The target here is an ATP-binding cassette (ABC) domain-containing protein from an unclassified Mesorhizobium, and the sequence shown may be one domain of it. ABC domains bind and hydrolyse ATP, typically to power transport across a membrane. The binder is a nanobody, a single small antibody domain that reaches its target mainly through three loops, CDR1, CDR2 and CDR3. Both chains are numbered sequentially from their first residue.

Target sequence: MVGRDIADLFKRESRPSGENLLEIKGLTTERITGIDLSVRKGEVLGIAGLMGAGRSELAKAIVGYDRRLGGTVSMNGIPVPPDSPHAAIVAGIGFAPEDRKHEALLMFRSILDNAALCVADRTSSFGLFSRRKALDVVSPLAAKMAIKAPDLDVPVAKLSGGNQQKVVLARWLARQPMLLILDEPTRGIDIGAKADIYRLIEELAAGGIGLILISSEMPELIGLADRVLVMAEGRITAELNRPHIDETSILRHAMPRAALQREGLAP

Starting nanobody: EVQLVESGGGLVQAGGSLGLSCSASGLIDNILIMGWYRQAPGKQREFVARINLGGQTDYADTVKGRFTISRDNAKNTVYLQMNSLKPEDTAVYYCSSKELFDPPYWGQGTLVTVSS

Computed backbone of the complex, before any changes:
Amino acid sequence: MVGRDIADLFKRESRPSGENLLEIKGLTTERITGIDLSVRKGEVLGIAGLMGAGRSELAKAIVGYDRRLGGTVSMNGIPVPPDSPHAAIVAGIGFAPEDRKHEALLMFRSILDNAALCVADRTSSFGLFSRRKALDVVSPLAAKMAIKAPDLDVPVAKLSGGNQQKVVLARWLARQPMLLILDEPTRGIDIGAKADIYRLIEELAAGGIGLILISSEMPELIGLADRVLVMAEGRITAELNRPHIDETSILRHAMPRAALQREGLAP
Amino acid sequence: EVQLVESGGGLVQAGGSLGLSCSASGLIDNILIMGWYRQAPGKQREFVARINLGGQTDYADTVKGRFTISRDNAKNTVYLQMNSLKPEDTAVYYCSSKELFDPPYWGQGTLVTVSS
């Protein structure tokens, strides 16, 4: 990778925002408060913030893993019932969590088994898993995503981090989501595999799929996002639009109020 | 493999209207973008219109306001409504589709002739 500019990895044309896809009003849980946001069809919405800001908690609240204490979540104008991961899936929401090994992957199961999890209804006959049906769904996706393995029967534990992440993503893509929430999707992944994930994000957005990208890597947010929401202390503190998405603005709004006051940076 | 079949081409008088359709079949994964291109005799193939899965559209400047693209995602079908046709719209119209990471797939084309 000598001489390869990281800016070349973020080759994304500006895209006009489409109709609203996701609308969140006043979303509140034990860990986040009064979150208002929207995602348009084909939009990449970045979520920035320091550790403990509530970013992963926001993702889990949207997909129904955390109890919703208040507010509404709507997809295409239709309310998504709270506290139900199934309702989020039916609404067309896919979710790639930060800790793929403990939250997403069955590490001792094959690539095929892991990738087919979200389409069990399409890969079963008479209530029983069908390897042939699973192969028909998964093989084209695995090939397109260039999952590097001798075959799809390889246990996921034997894959690199980049290939493990591609398996998580293939699982959701097999279900054809309208919205995909990606929590730190490139953490622990080499630069070559990161480029594949960036290309995926760009192609899905160009295809009209909405994305929420949670990342602690500033270059990813600056390079990929159409807008960035900054979180601190369980609240949204700023919205940054292109071309004004920059590291200084993100950091300024990511700092907790108390830390800003100690440093003399807040009124 | 995605297979694309266009229909609706023909001869029409200037100022008239014509509707094209294109159906995708075969091994379809996830068609993100469908569109129309055209090639007039002696010219290079040029972009006409495209529509993505979310319904966002894009048009060539030469057809804006006259052509309307739409798609039926359940049928994997894209439509091009062509109004206020001009002789310079005469071309073979090609349907295209784009799946994740794949190069575009192309139909065989349908001829549209606009007489003066």

The site is a patchwork. The target offers greasy side chains (Leu141, Leu173, Met178, Leu200, Ile209), a glycine-rich stretch at Gly207 and Gly208 with exposed backbone, and charged residues, chiefly Lys41, Lys144 and Glu203. In the starting design, CDR1 and CDR3 lie near Lys144 and Glu203, while CDR2 runs along the glycine stretch.

Nothing here was tested in a lab: the structures are models, and each effect was called from a structure prediction model's own score for the interface. Each variant was compared with the working design, meaning the best one so far.

The first variant carried Leu32Gln, in CDR1. Leu32 made only light contact with the target's Glu203 and Gly207. The swap trades a greasy side chain for a polar one of similar length. It was predicted to weaken binding, so Leu32 stayed. The model gave no reliable placement for Gln32, so the contacts can't explain the result; one possibility is that a polar group gains little where a greasy one was partly sheltered.

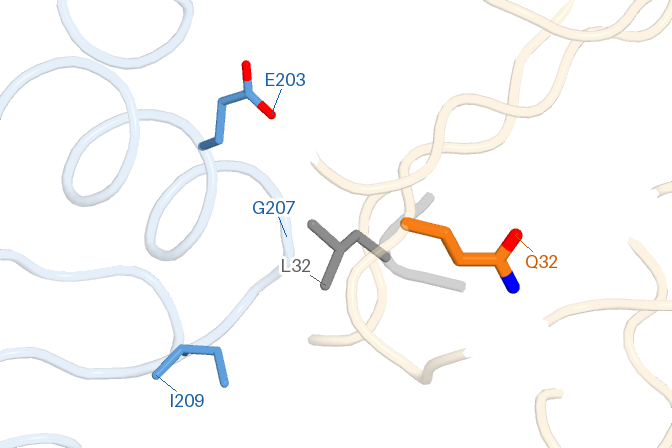
Leu32Gln near the target's Glu203, Gly207 and Ile209, with the old side chain in gray, the new one in orange and the target's residues in blue. These views use one predicted model apiece and draw its polar contacts as dashes; the text counts only contacts that most of the models share.

Next came Leu53Phe, in CDR2. Leu53 was held to the target's Gly207 by a hydrogen bond between the two backbones, while its side chain made no notable contact. The variant came out ahead in the prediction and became the working design. Phe53 kept the backbone bond and now rested against the target's Gln176, Met178 and Ile209. The likely reason is that the larger aromatic side chain covers a greasy surface that leucine left open. Some contacts made by Gln56, Leu100 and Phe101 were lost along the way.

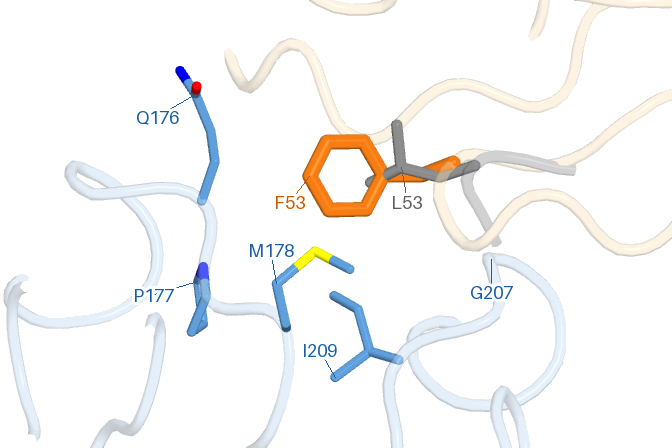
Leu53Phe beside the target's Gln176, Pro177, Met178, Gly207 and Ile209.

Another variant combined three swaps: Asp29Gln and Asn30Leu in CDR1, and Gly54Asn in CDR2. Asp29 formed a salt bridge with the target's Lys144, Asn30 touched Gln176, and Gly54 made backbone hydrogen bonds to Lys41 and Gly207. Together the swaps were predicted to strengthen binding by a large margin, and all three were carried forward. Gln29 replaced the salt bridge with a hydrogen bond to Lys144 and lay against Pro140 and Leu141. Leu30 still touched Gln176. The side chain of Asn54 hydrogen-bonded to the backbone of Met178 and Gly208. Asparagine's polar side chain suits exposed backbone, which may be part of the gain, but the three effects can't be separated.

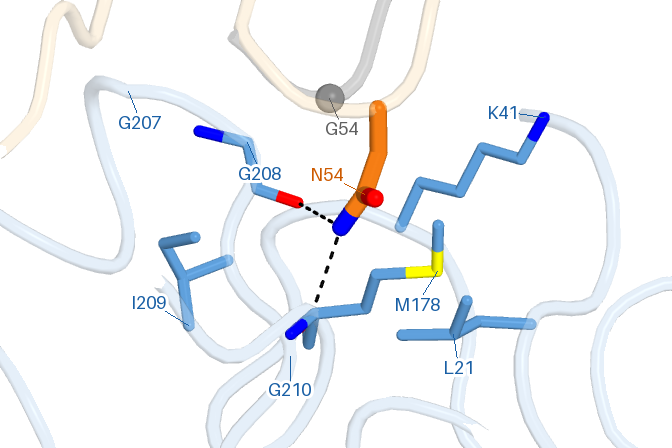
Gly54Asn among the target's Leu21, Lys41, Met178, Gly207, Gly208, Ile209 and Gly210.

Then Phe101Ile was tried in CDR3. Phe101 lay against the target's Lys144, Arg199, Leu200 and Glu203, and its backbone hydrogen-bonded to Glu203. Predicted affinity fell sharply, and Phe101 was kept. Ile101 held on to the backbone bond and the contact with Lys144, but lost touch with Arg199, Leu200 and Glu203. The missing greasy contact with Leu200 is a plausible cause.

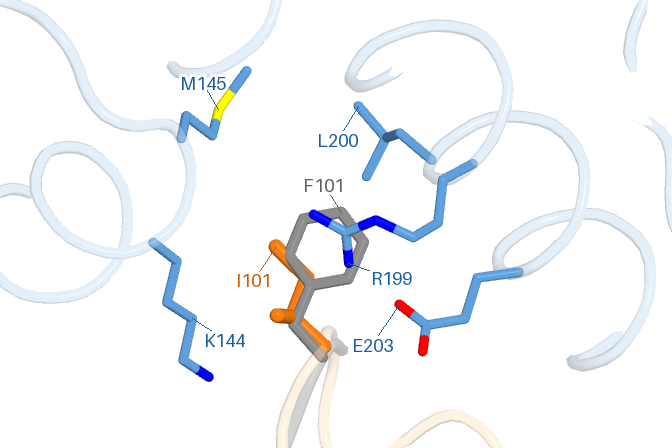
Phe101Ile and the target's Lys144, Met145, Arg199, Leu200 and Glu203.

The same position was then changed to aspartate, Phe101Asp, again replacing the broad contact with Lys144, Arg199, Leu200 and Glu203. This variant was also expected to be a much weaker binder, and the working design did not change. Asp101 formed a salt bridge with the target's Arg199 and kept the backbone hydrogen bond, yet its negative charge sat close to that of Glu203. Repulsion between the two, along with the lost greasy contact, probably outweighed the new salt bridge.

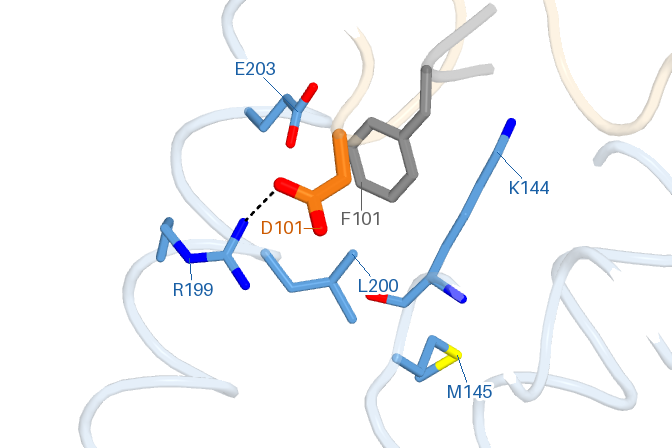
Phe101Asp and the target's Lys144, Met145, Arg199, Leu200 and Glu203.

Back in CDR1, the next swap was Gln29Ser. Gln29 touched the target's Pro140 and Leu141, hydrogen-bonded to Lys144, and made a backbone hydrogen bond to Gln176. The prediction barely moved, and Gln29 stayed. Ser29 reproduced all of those contacts and added one with the body of Lys144. That fits the result: a small polar side chain seems able to do the same job here.

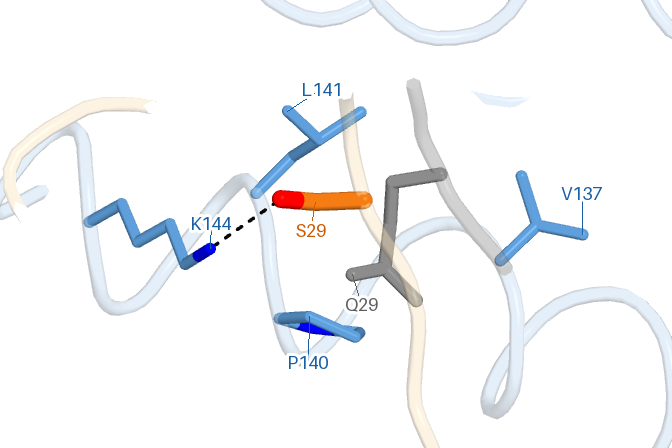
Gln29Ser near the target's Val137, Pro140, Leu141 and Lys144.

Leu100Asp changed the neighbor of Phe101 in CDR3. Leu100 rested against the target's Leu200, and its backbone hydrogen-bonded to Lys144. The swap was predicted to weaken binding severely, and it was dropped. Asp100 had no dependable position in the model, so its contacts say little. A likely explanation is that a charged side chain is poorly suited to a place beside the greasy Leu200.

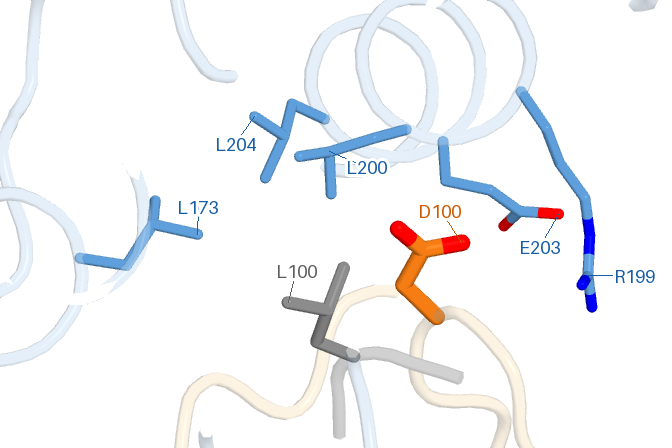
Leu100Asp by the target's Leu173, Arg199, Leu200, Glu203 and Leu204.

In CDR2, Asn52Asp altered a residue lying against the target's Gly207 and Gly208. The two side chains are nearly the same size, but aspartate carries a negative charge. The variant came out ahead in the prediction, and Asp52 joined the working design. Its listed contacts were the same two glycines as before, so they don't explain the gain.

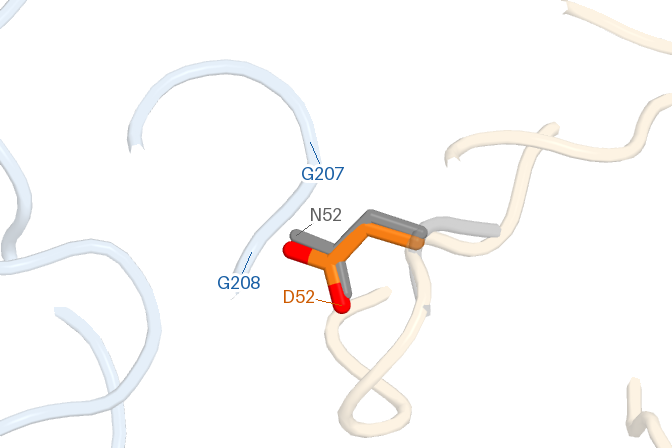
Asn52Asp against the target's Gly207 and Gly208.

Three swaps were then made at once: Leu30Phe, Phe53Met and Leu100Tyr. Leu30 touched the target's Gln176 and Ile209; Phe53 covered Gln176, Met178 and Ile209 and kept its backbone bond to Gly207; Leu100 sat against Leu200 and had its backbone bond to Lys144. The trio came out far behind in the prediction, and none of it was kept. Phe30 in fact added contacts with Leu173 and Pro177, and Tyr100 added Lys144 and Leu173. Met53, though, held only Ile209 and the backbone bond. Losing the aromatic cover at position 53 may have hurt, but the swaps can't be told apart, and the extra contacts elsewhere clearly did not rescue the score.

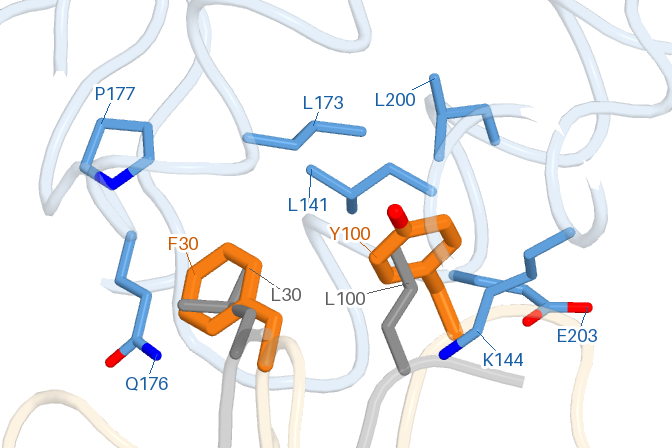
Leu30Phe and Leu100Tyr with the target's Leu141, Lys144, Leu173, Gln176, Pro177, Leu200 and Glu203.

Phe101Leu returned to the CDR3 residue that touched the target's Lys144, Arg199, Leu200 and Glu203. Predicted affinity stayed about level, so Phe101 remained in place. Leu101 gave up the side-chain contacts with Arg199 and Glu203, but kept Lys144, Leu200 and the backbone hydrogen bond, and gained Met145. Leucine and isoleucine are equally greasy and equal in size, differing in where they branch. What set them apart in the models was contact with Leu200, which leucine kept and isoleucine lost.

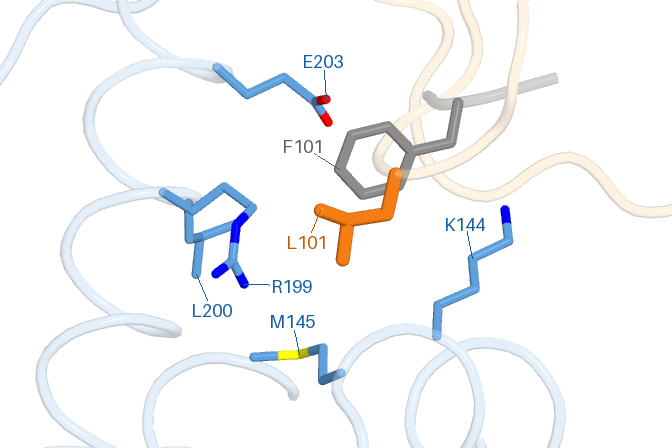
Phe101Leu and the target's Lys144, Met145, Arg199, Leu200 and Glu203.

A paired variant joined Gln56Asn in CDR2 with Glu99Gln in CDR3. The side chain of Gln56 hydrogen-bonded to the backbone of the target's Gly18 and Lys41, and Glu99 formed a salt bridge with Lys144. The pair was predicted to strengthen binding, and both swaps were carried forward. Asn56 kept the bond to the Lys41 backbone, while Gln99 made only slight contact with Lys144 and Glu203. Leu100 gained contacts with Glu203 and Leu204. Removing a negative charge near the target's Glu203 may have helped, though the pair doesn't show which swap mattered.

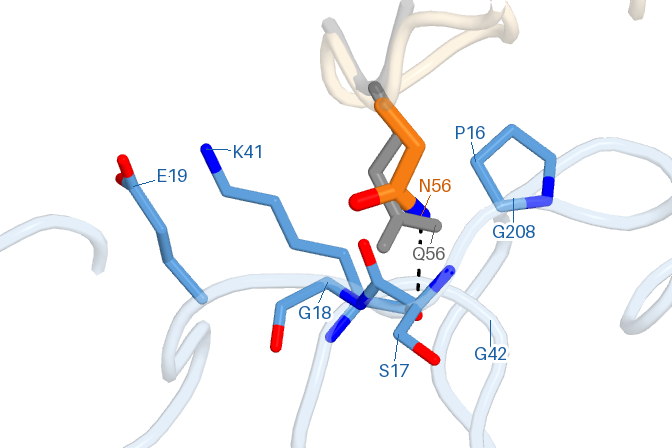
Gln56Asn near the target's Pro16, Ser17, Gly18, Glu19, Lys41, Gly42 and Gly208.

Asn56Gly and Asp102Phe were tested together. Asn56 held the backbone of the target's Lys41 through its side chain, and Asp102 formed a salt bridge with Lys144. This variant was expected to be a far weaker binder, and the working design stood. Gly56 made no lasting contact, and Phe102 lay against Lys144 without any salt bridge. Losing two polar links at once is a reasonable explanation, with the share of each unknown.

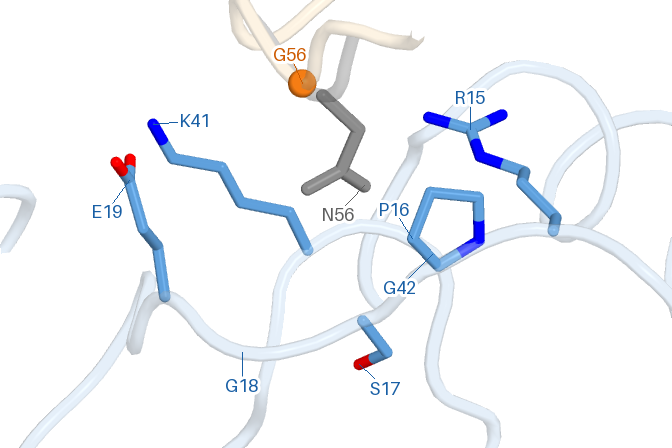
Asn56Gly near the target's Arg15, Pro16, Ser17, Gly18, Glu19, Lys41 and Gly42.

Another triple variant brought Leu32Asn, Ile33Val and Thr57Ser. Leu32 touched the target's Glu203, Gly207 and Ile209, Ile33 touched Gly207, and Thr57 had no lasting contact. Predicted affinity dropped steeply, and all three swaps were set aside. None of the new side chains was placed with confidence, so the contacts offer no direct account. Putting a polar asparagine where leucine met Ile209 is one suspect.

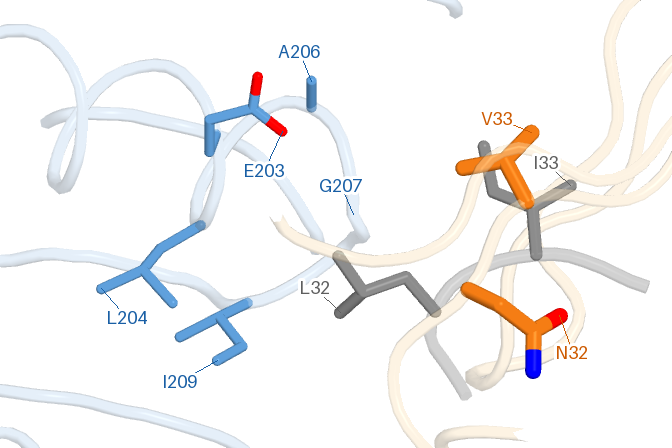
Leu32Asn and Ile33Val near the target's Glu203, Leu204, Ala206, Gly207 and Ile209.

Asp52Leu revisited the CDR2 residue resting on the target's Gly207 and Gly208. It was predicted to weaken binding greatly, so Asp52 stayed. Leu52 touched only Gly207, and nearby Leu32, Ile33 and Asn54 each lost a contact. The bulkier, greasy side chain probably fits less well against the glycines than a small polar one.

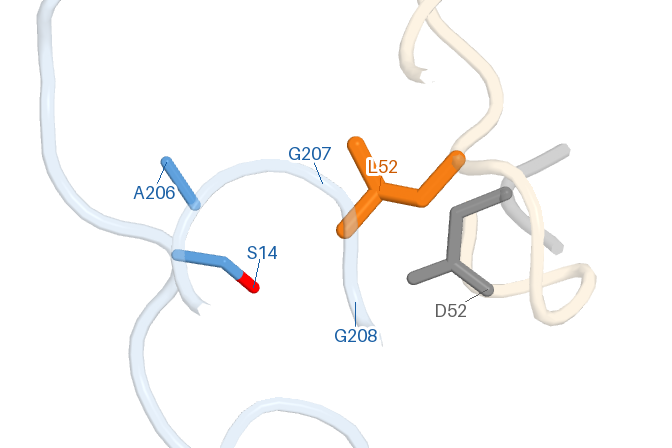
Asp52Leu by the target's Ser14, Ala206, Gly207 and Gly208.

The best design overall is therefore the one that took shape with Gln56Asn and Glu99Gln. It differs from the start by seven swaps, Asp29Gln, Asn30Leu, Asn52Asp, Leu53Phe, Gly54Asn, Gln56Asn and Glu99Gln, and is predicted to bind far more strongly.

Best design: EVQLVESGGGLVQAGGSLGLSCSASGLIQLILIMGWYRQAPGKQREFVARIDFNGNTDYADTVKGRFTISRDNAKNTVYLQMNSLKPEDTAVYYCSSKQLFDPPYWGQGTLVTVSS

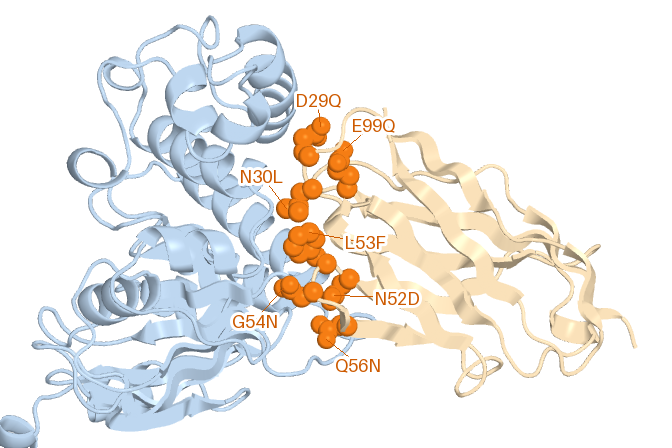
The whole complex, with the target in pale blue, the nanobody in pale orange and the side chains that differ from the start as orange spheres.

For this target, the predictions favor a greasy CDR3 tip flanked by charge. Position 101 wants phenylalanine or leucine, which reach the target's Leu200; isoleucine and aspartate both fared far worse. Position 100 favors leucine and strongly disfavors aspartate, while tyrosine was seen only in a losing trio. Asp102 pairs with the target's Lys144, and Lys98, never varied, pairs with Glu203.

In CDR2, the predictions favor a small polar residue at 52, with aspartate ahead of asparagine and leucine far behind. Phenylalanine at 53 is preferred over leucine, as it covers Gln176, Met178 and Ile209. Asparagines at 54 and 56 hydrogen-bond to exposed target backbone, though both arrived alongside other swaps. In CDR1, position 29 accepts glutamine or serine, and position 32 appears to need a greasy leucine: glutamine was worse alone, and asparagine was part of a losing trio. What to avoid, then, is a negative charge at 100 or 101, greasy bulk at 52, and polar side chains at 32.